The target is cellular retinoic acid-binding protein 1: MVEAFVGTWNLKQSDNFDEYMKELGVGFATRKVGNMTKPTTIISVDGDKVTLKTQSSFKSTEMNFKLGEEFDEVTADDRKVKSIVTIEDGKMIHKQKWDDKETTLMREVDGNKLLLTLTIGTITSKRHYEKAE

The starting nanobody, numbered sequentially along its chain, is: QLQLVESGGGLVQAGGSLRLSCTASGSTNFMGWFRQGPGKEREFVAYIIWSEASTYYADSVKGRFTISRDNAKNTLYLQMNSLKSEDTAVYYCAAYAVYSRIGKDVWGKGTRVTVSS

The predicted pose of the binder on its target:
């Protein structure tokens, strides 16, 4: 099941990401860089351990986790959050919690396409990735 | 603590050229130029990703403005050619300090550019 997400994924299109970042409290200049950045996400599995890397010219992050187990994460925008990642109905659901706030990062795969749906409150951003060749 | 100091603004005739400078007192992931014209919101002009020297421009300035850096002097430049009256604005240098608090950009005080016809 998690194997469907394994691969190297390049961002191709992003919708409403500025509003998502604004709700996270990201500053204006940083949001402009974020809106223009096209990161690569690399997902791999070794046994029950999942590695998810996001790489860009601006910032690179890496997280290592087991499905269903809470872990500490420092996000690209420097939030210190408690995170848990599950697979529910074929979708990878990543929840982040900090300071009585919550955001959800949902990933779904359809062939060579990966859709990242970012949700905070009533704000939704969709980021469209394609599998690298 | 990261601080940014702009210089190089002034009065210039349309069609002329001007070079802005911004000196940073510390490390950053990117630096860029933004501007605010009379009665307008602050808008993006150009930025550079410091580690890779990758450059990005707003469509309104592409082909006329060139952003560059000098690592030894920790200084960002904006070469502005073929200036138009629409380029009249206060120009701000901005940066994002790595591992700063959420939502905190670092801005300079700005330097005024006036383009006369």
């Amino acid at each position: 099941m998690v194997e469907a997400f394994v691969g190297t994924w390049n961002l191709k299109q992003s919708d409403n990401f500025d509003e998502y970042m604004k709700e996270l409290g990201v500053g204006f200049a940083t949001r402009k860089v974020g809106n223009m950045t096209k990161p690569t996400t690399i997902i791999s599995v070794d046994g029950d351990k999942v590695t998810l890397k996001t790489q860009s010219s601006f910032k690179s992050t890496e997280m290592n986790f087991k499905l269903g187990e809470e872990f500490d994460e420092v996000t690209a925008d420097d939030r210190k959050v408690k995170s848990i990642v599950t697979i529910e109905d074929g979708k990878m659901i990543h929840k982040q919690k900090w300071d009585d706030k919550e955001t959800t990062l949902m990933r779904e795969v359809d062939g060579n396409k990966l859709l990242l749906t970012l949700t905070i409150g009533t704000i939704t951003s969709k980021r469209h990735y394609e599998k690298a060749e | 603590q990261l601080q940014l100091v702009e210089s190089g603004g002034g009065l210039v005739q349309a069609g002329g050229s001007l070079r802005l400078s911004c000196t940073a007192s510390g490390s950053t992931n990117f630096m860029g130029w933004f501007r605010q014209g009379p009665g307008k919101e602050r808008e993006f002009v150009a930025y550079i990703i410091w580690s890779e020297a990758s450059t990005y421009y707003a469509d309104s300035v592409k082909g006329r403005f060139t952003i560059s850096r000098d690592n030894a002097k920790n200084t960002l430049y904006l070469q502005m050619n073929s200036l138009k009256s629409e380029d009249t604005a206060v120009y701000y240098c901005a940066a994002y300090a790595v591992y700063s608090r959420i939502g905190k950009d670092v801005w300079g005080k700005g330097t005024r550019v006036t383009v006369s016809s």

All structures here are computed, and each effect reflects a prediction model's rating of the interface rather than a measurement.

## Round 1

What does Y96L do to the nanobody? Predicted affinity holds about level. Tyrosine rests against target T30, whereas leucine meets target A29, V33 and F58, and binder Y56 loses target M36. These changes may offset each other, and the start remains the parent sequence.

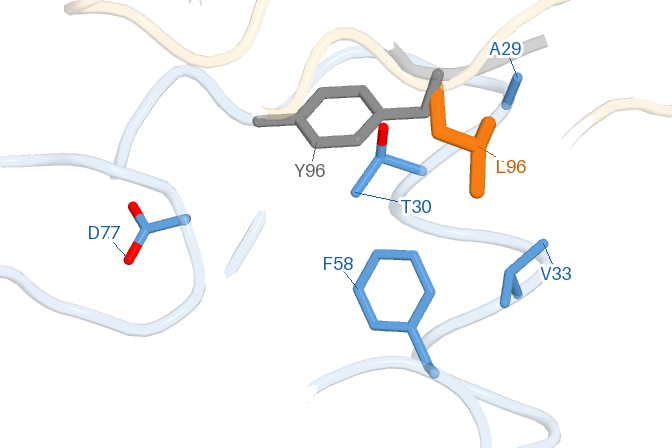
Y96L near target A29, T30, V33 and F58, with the old side chain gray, the new one orange and target residues blue. Each close-up shows one of several predicted models, with close polar atoms joined by dashes; some don't hold up in repeat predictions, and the text doesn't count them.

## Round 2

How does the charge reversal E52R fare? It ranks better and joins the parent sequence. Both side chains lie against target S57, so the contacts do not explain the gain.

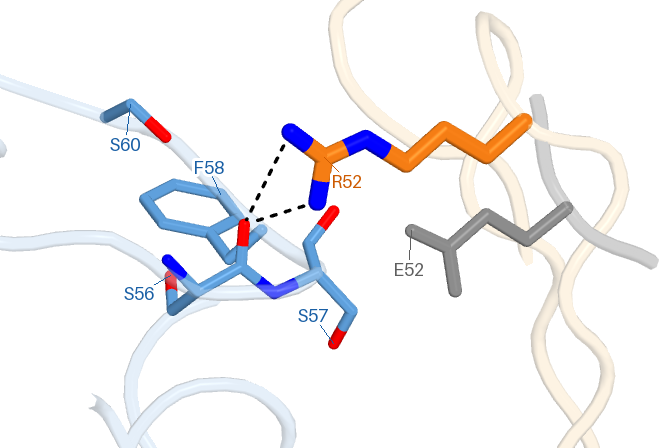
E52R beside target S56, S57, F58 and S60.

## Round 3

What follows from I49W/R52Y/G103Q? The modelled interaction gets much weaker, with no reliable placement of the binder. In the parent sequence, I49 touches target S57 and F58, and G103 forms a backbone hydrogen bond with target G27. Larger residues may crowd these spots, though losing R52 could also matter.

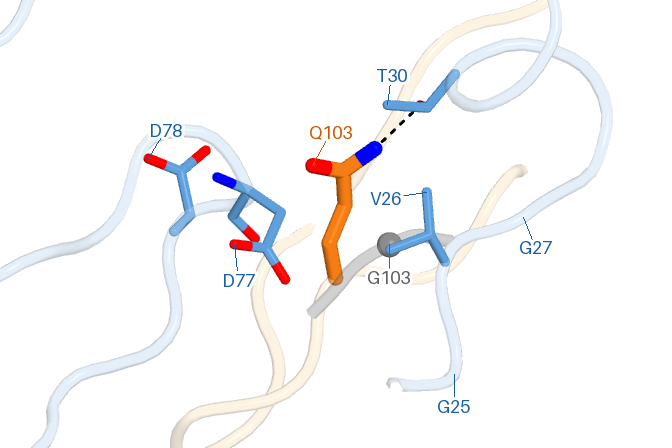
G103Q with target G25, V26, G27 and T30.

## Round 4

Where does F30H/Y56I/I102H rank? Far behind the parent sequence. Binder F30 covers target A29, T30, V33 and F58, while the more polar histidine only grazes F58 and K59. Binder I56 cannot keep tyrosine's hydrogen bond to target S57. These losses seem to outweigh new hydrogen bonds from binder H102 and R52 to the target's L24 backbone and S60, respectively.

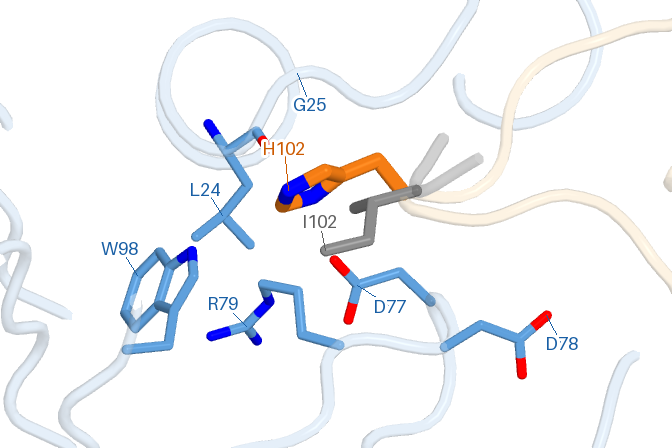
I102H near target L24, G25, D77 and D78.

## Round 5

What about the aromatic swaps F30W/Y47F? Predicted affinity rises, and both mutations carry forward. Binder W30 keeps phenylalanine's partners, F47 stays on target V33 and M36, and binder V98 gains contact with target D78. The pair may fit this largely nonpolar surface more snugly, but neither can be credited alone.

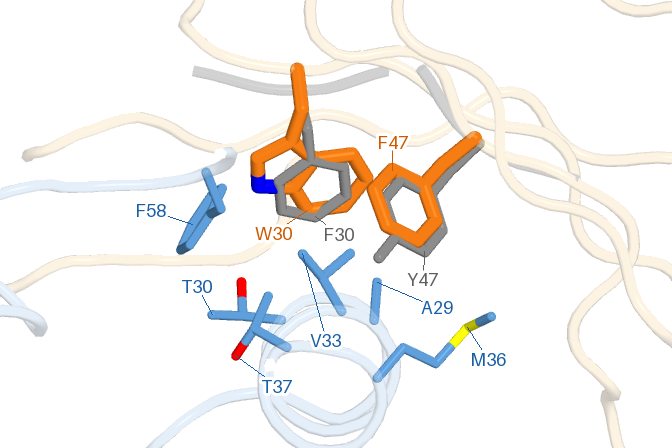
F30W/Y47F against target A29, T30, V33, M36 and F58.

## Round 6

How does N29D/I102G compare? It comes out ahead in the prediction and becomes the parent sequence. Binder N29 hardly reaches target K59, whereas aspartate forms a salt bridge with it. Position 102 only skims the target around D78, before and after, so any benefit from glycine may come from reduced bulk or a freer backbone.

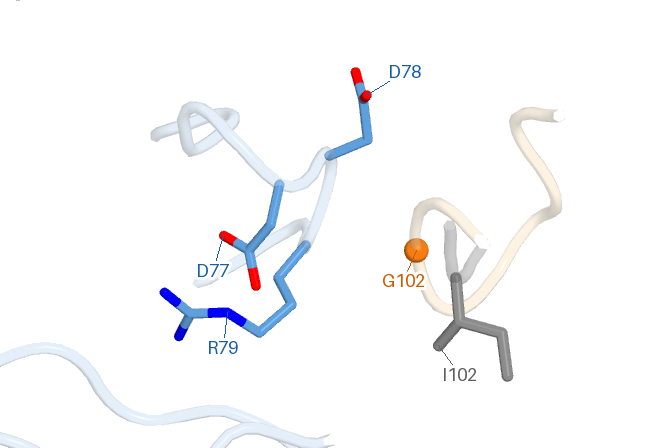
I102G beside target D77, D78 and R79.

## Round 7

What is the effect of Y96F/D105L? Predicted affinity falls sharply, and the binder shifts position. Binder D105 hydrogen-bonds to target T30 and the backbone of F28, A29 and T30, as an aspartate capping the start of a helix would. Leucine cannot do this. Binder F96, lacking the hydroxyl, gives up the hydrogen bond to target D78 and lies against K59.

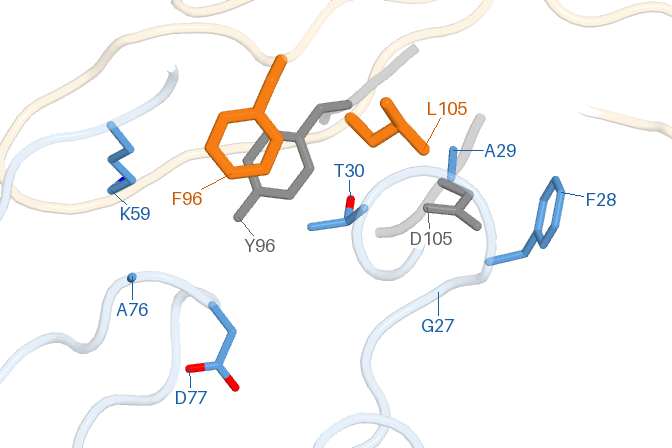
Y96F/D105L with target F28, A29, T30 and K59.

## Round 8

And Y56N/Y96A/D105F? It ranks far worse and yields no trustworthy model of the complex. The replaced side chains hydrogen-bond to target S57, D78 and the F28 to T30 backbone, respectively, so the binder probably loses several anchors at once.

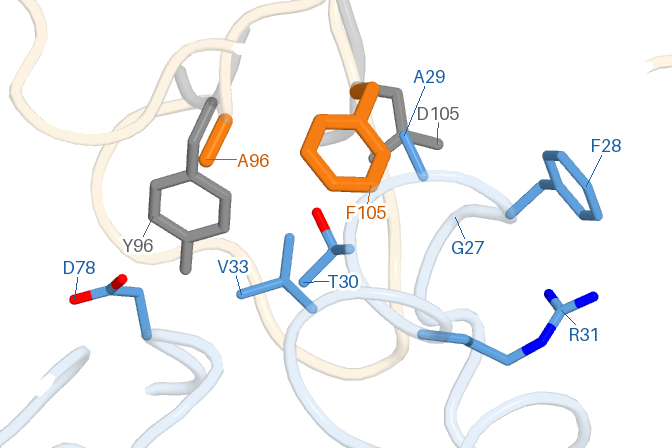
Y96A/D105F laid onto the parent sequence's pose, near target F28, A29, T30 and D78.

## Round 9

What happens with W30F/Y96L? The pair is predicted to diminish binding greatly. Binder L96 loses the hydrogen bond to target D78 and occupies target A29, T30, V33 and F58, leaving binder F30 with only F58. The binder shifts, and its D29 salt bridge to target K59 breaks. Y96L may be tolerated in round 1 because tyrosine has no D78 bond to lose there.

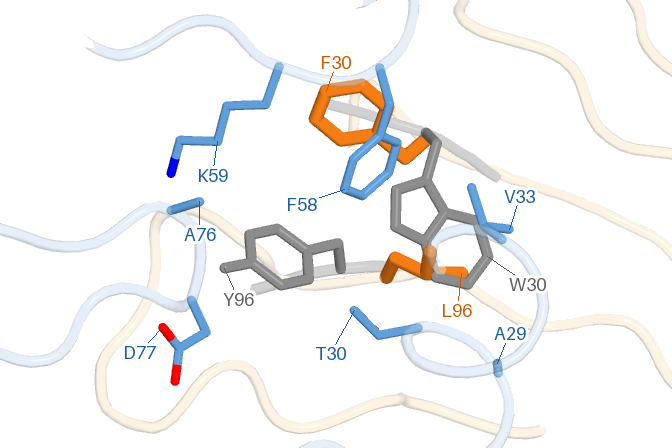
W30F/Y96L among target A29, T30, V33 and F58.

## Round 10

How does D29N/Y56F/G102D perform? The modelled interaction gets weaker. The salt bridge to target K59 disappears, and binder F56 keeps target M36 but loses the hydrogen bond to S57. Binder D102 also brings a negative charge near target D77, which may be unfavorable.

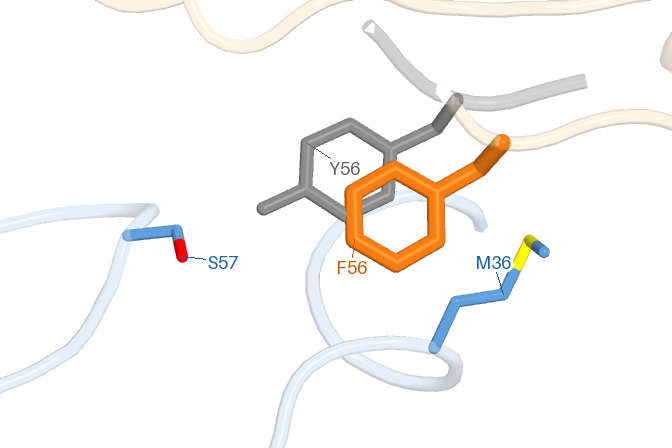
Y56F beside target M36 and S57.

## Round 11

What comes of the reversions D29N/W30F/F47Y? They are predicted to boost binding and give the new parent sequence. Binder N29 trades the salt bridge for packing against target F58 and a hydrogen bond to its backbone. Positions 30 and 47 keep their partners, while binder I49 gains target S57 and Y96 gains target F58. Only I102G now separates this design from the lower-ranked round 2 sequence, which supports glycine there.

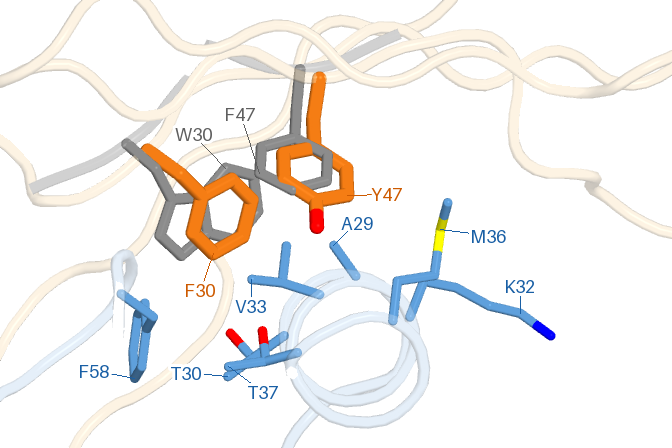
W30F/F47Y with target A29, T30, V33, M36 and F58.

## Round 12

Does V98K/S100T move the ranking? Not appreciably, so the parent sequence stays. Binder K98 still leans on target D78 but also nears the like-charged K59, so attraction and repulsion may cancel. Either residue at 100 merely brushes target K80.

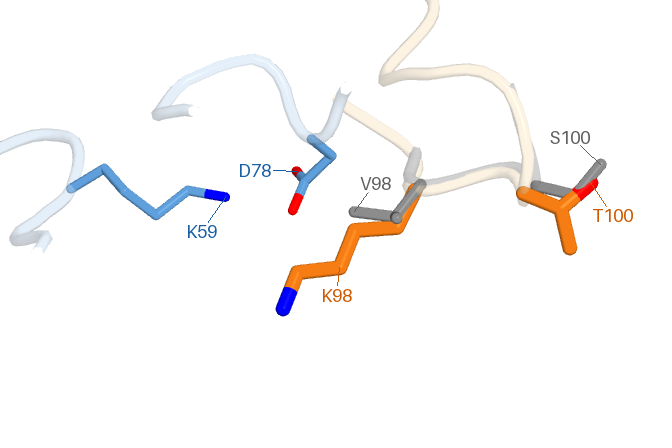
V98K/S100T near target K59 and D78.

## Round 13

Where does N29R/W50S/Y96L land? It comes out behind in the prediction. Binder R29 forms a salt bridge with target D78, but sits near the positive K59 and loses the F58 backbone bond. Binder L96 forfeits hydrogen bonds to target D77 and D78. Position 50 makes no consistent target contact, leaving its role unclear.

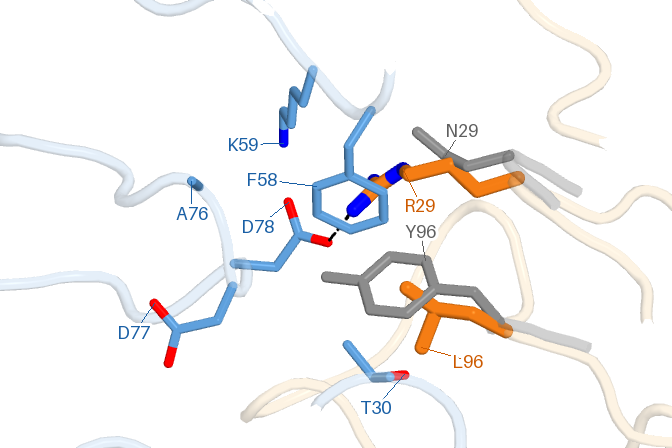
N29R/Y96L with target F58, K59, D77 and D78.

## Round 14

What does N29D/D105I bring? A steep fall in predicted affinity, with no dependable binding arrangement. Since binder D29 is accommodated in round 6, the likelier cause is isoleucine's inability to replace the hydrogen bonds from D105 to the target helix.

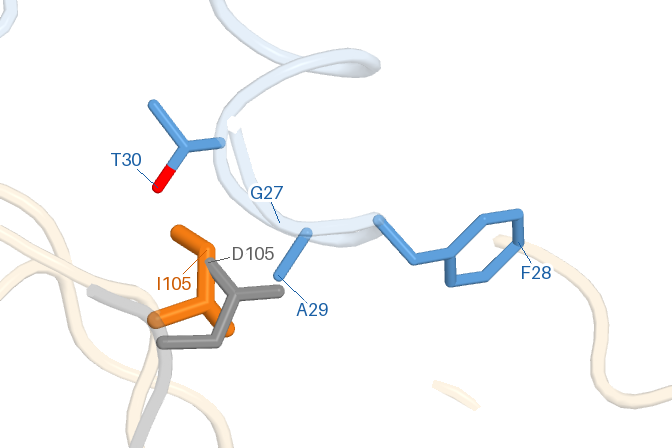
D105I laid onto the parent sequence's pose, beside target G27, F28, A29 and T30.

## Round 15

How does F30W/R101G turn out? It ranks worse. Glycine removes the salt bridge from binder R101 to target D99. Binder W30 keeps the same partners, though N29 stops packing against target F58. Tryptophan is part of a gain in round 5, so the lost salt bridge is a plausible but unproven cause.

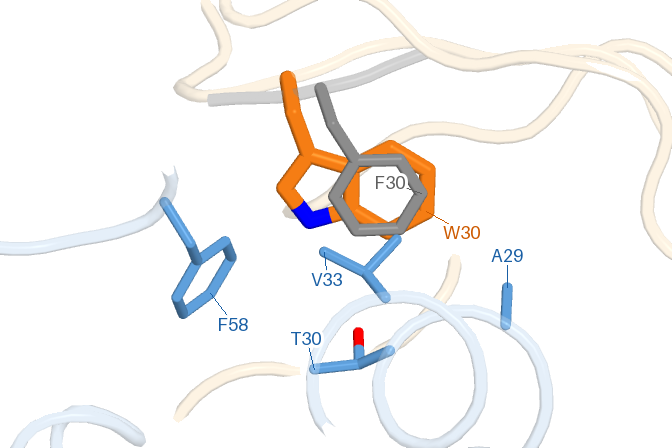
F30W against target A29, T30, V33 and F58.

## Round 16

What does N29R/Y96L do with W50 left in place? The modelled interaction gets far weaker. Binder R29 finds no lasting partner, while L96 loses the bonds to target D77 and D78 and appears to displace binder F30 from target A29 and T30. The contacts do not show why adding W50S softens the drop in round 13.

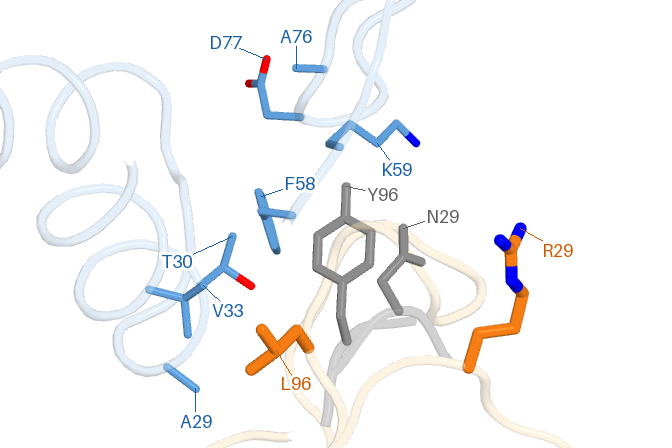
N29R/Y96L near target A29, T30, V33 and F58.

## What the target wants

Which design ranks highest? The round 11 sequence, which carries E52R/I102G and comes out far ahead of the start in the prediction: QLQLVESGGGLVQAGGSLRLSCTASGSTNFMGWFRQGPGKEREFVAYIIWSRASTYYADSVKGRFTISRDNAKNTLYLQMNSLKSEDTAVYYCAAYAVYSRGGKDVWGKGTRVTVSS

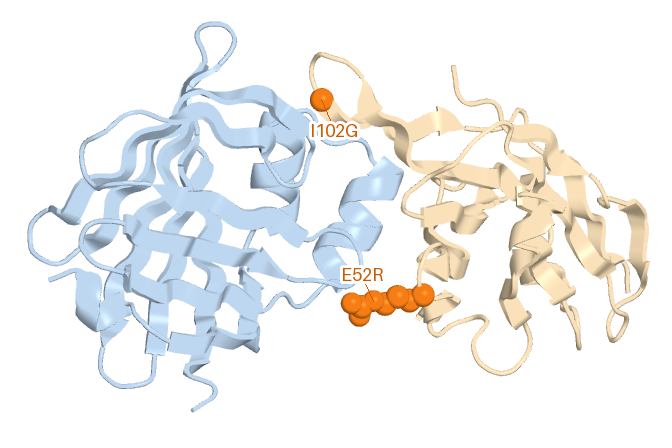
The whole final complex, with the target pale blue, the binder pale orange and the E52R/I102G changes as orange spheres.

What do the predictions favor in a binder? They favor aromatic side chains over the target's helical patch of F28, A29, V33 and M36, supplied by binder F30, F34, F44, Y47 and W107. Polar anchors surround them: binder D105 bonds to the helix backbone, Y96 to target D77 and D78, N29 to the target's F58 backbone, and R101 to target D99. Arginine is preferred over glutamate at binder position 52, and glycine over isoleucine at 102.

The predictions argue against nonpolar residues at 105, and against replacing Y96 once it bonds to target D78. Histidine at 30, arginine at 29 and added bulk at 49 or 103 also look unfavorable, although all these cautions rest on mutations made in combination.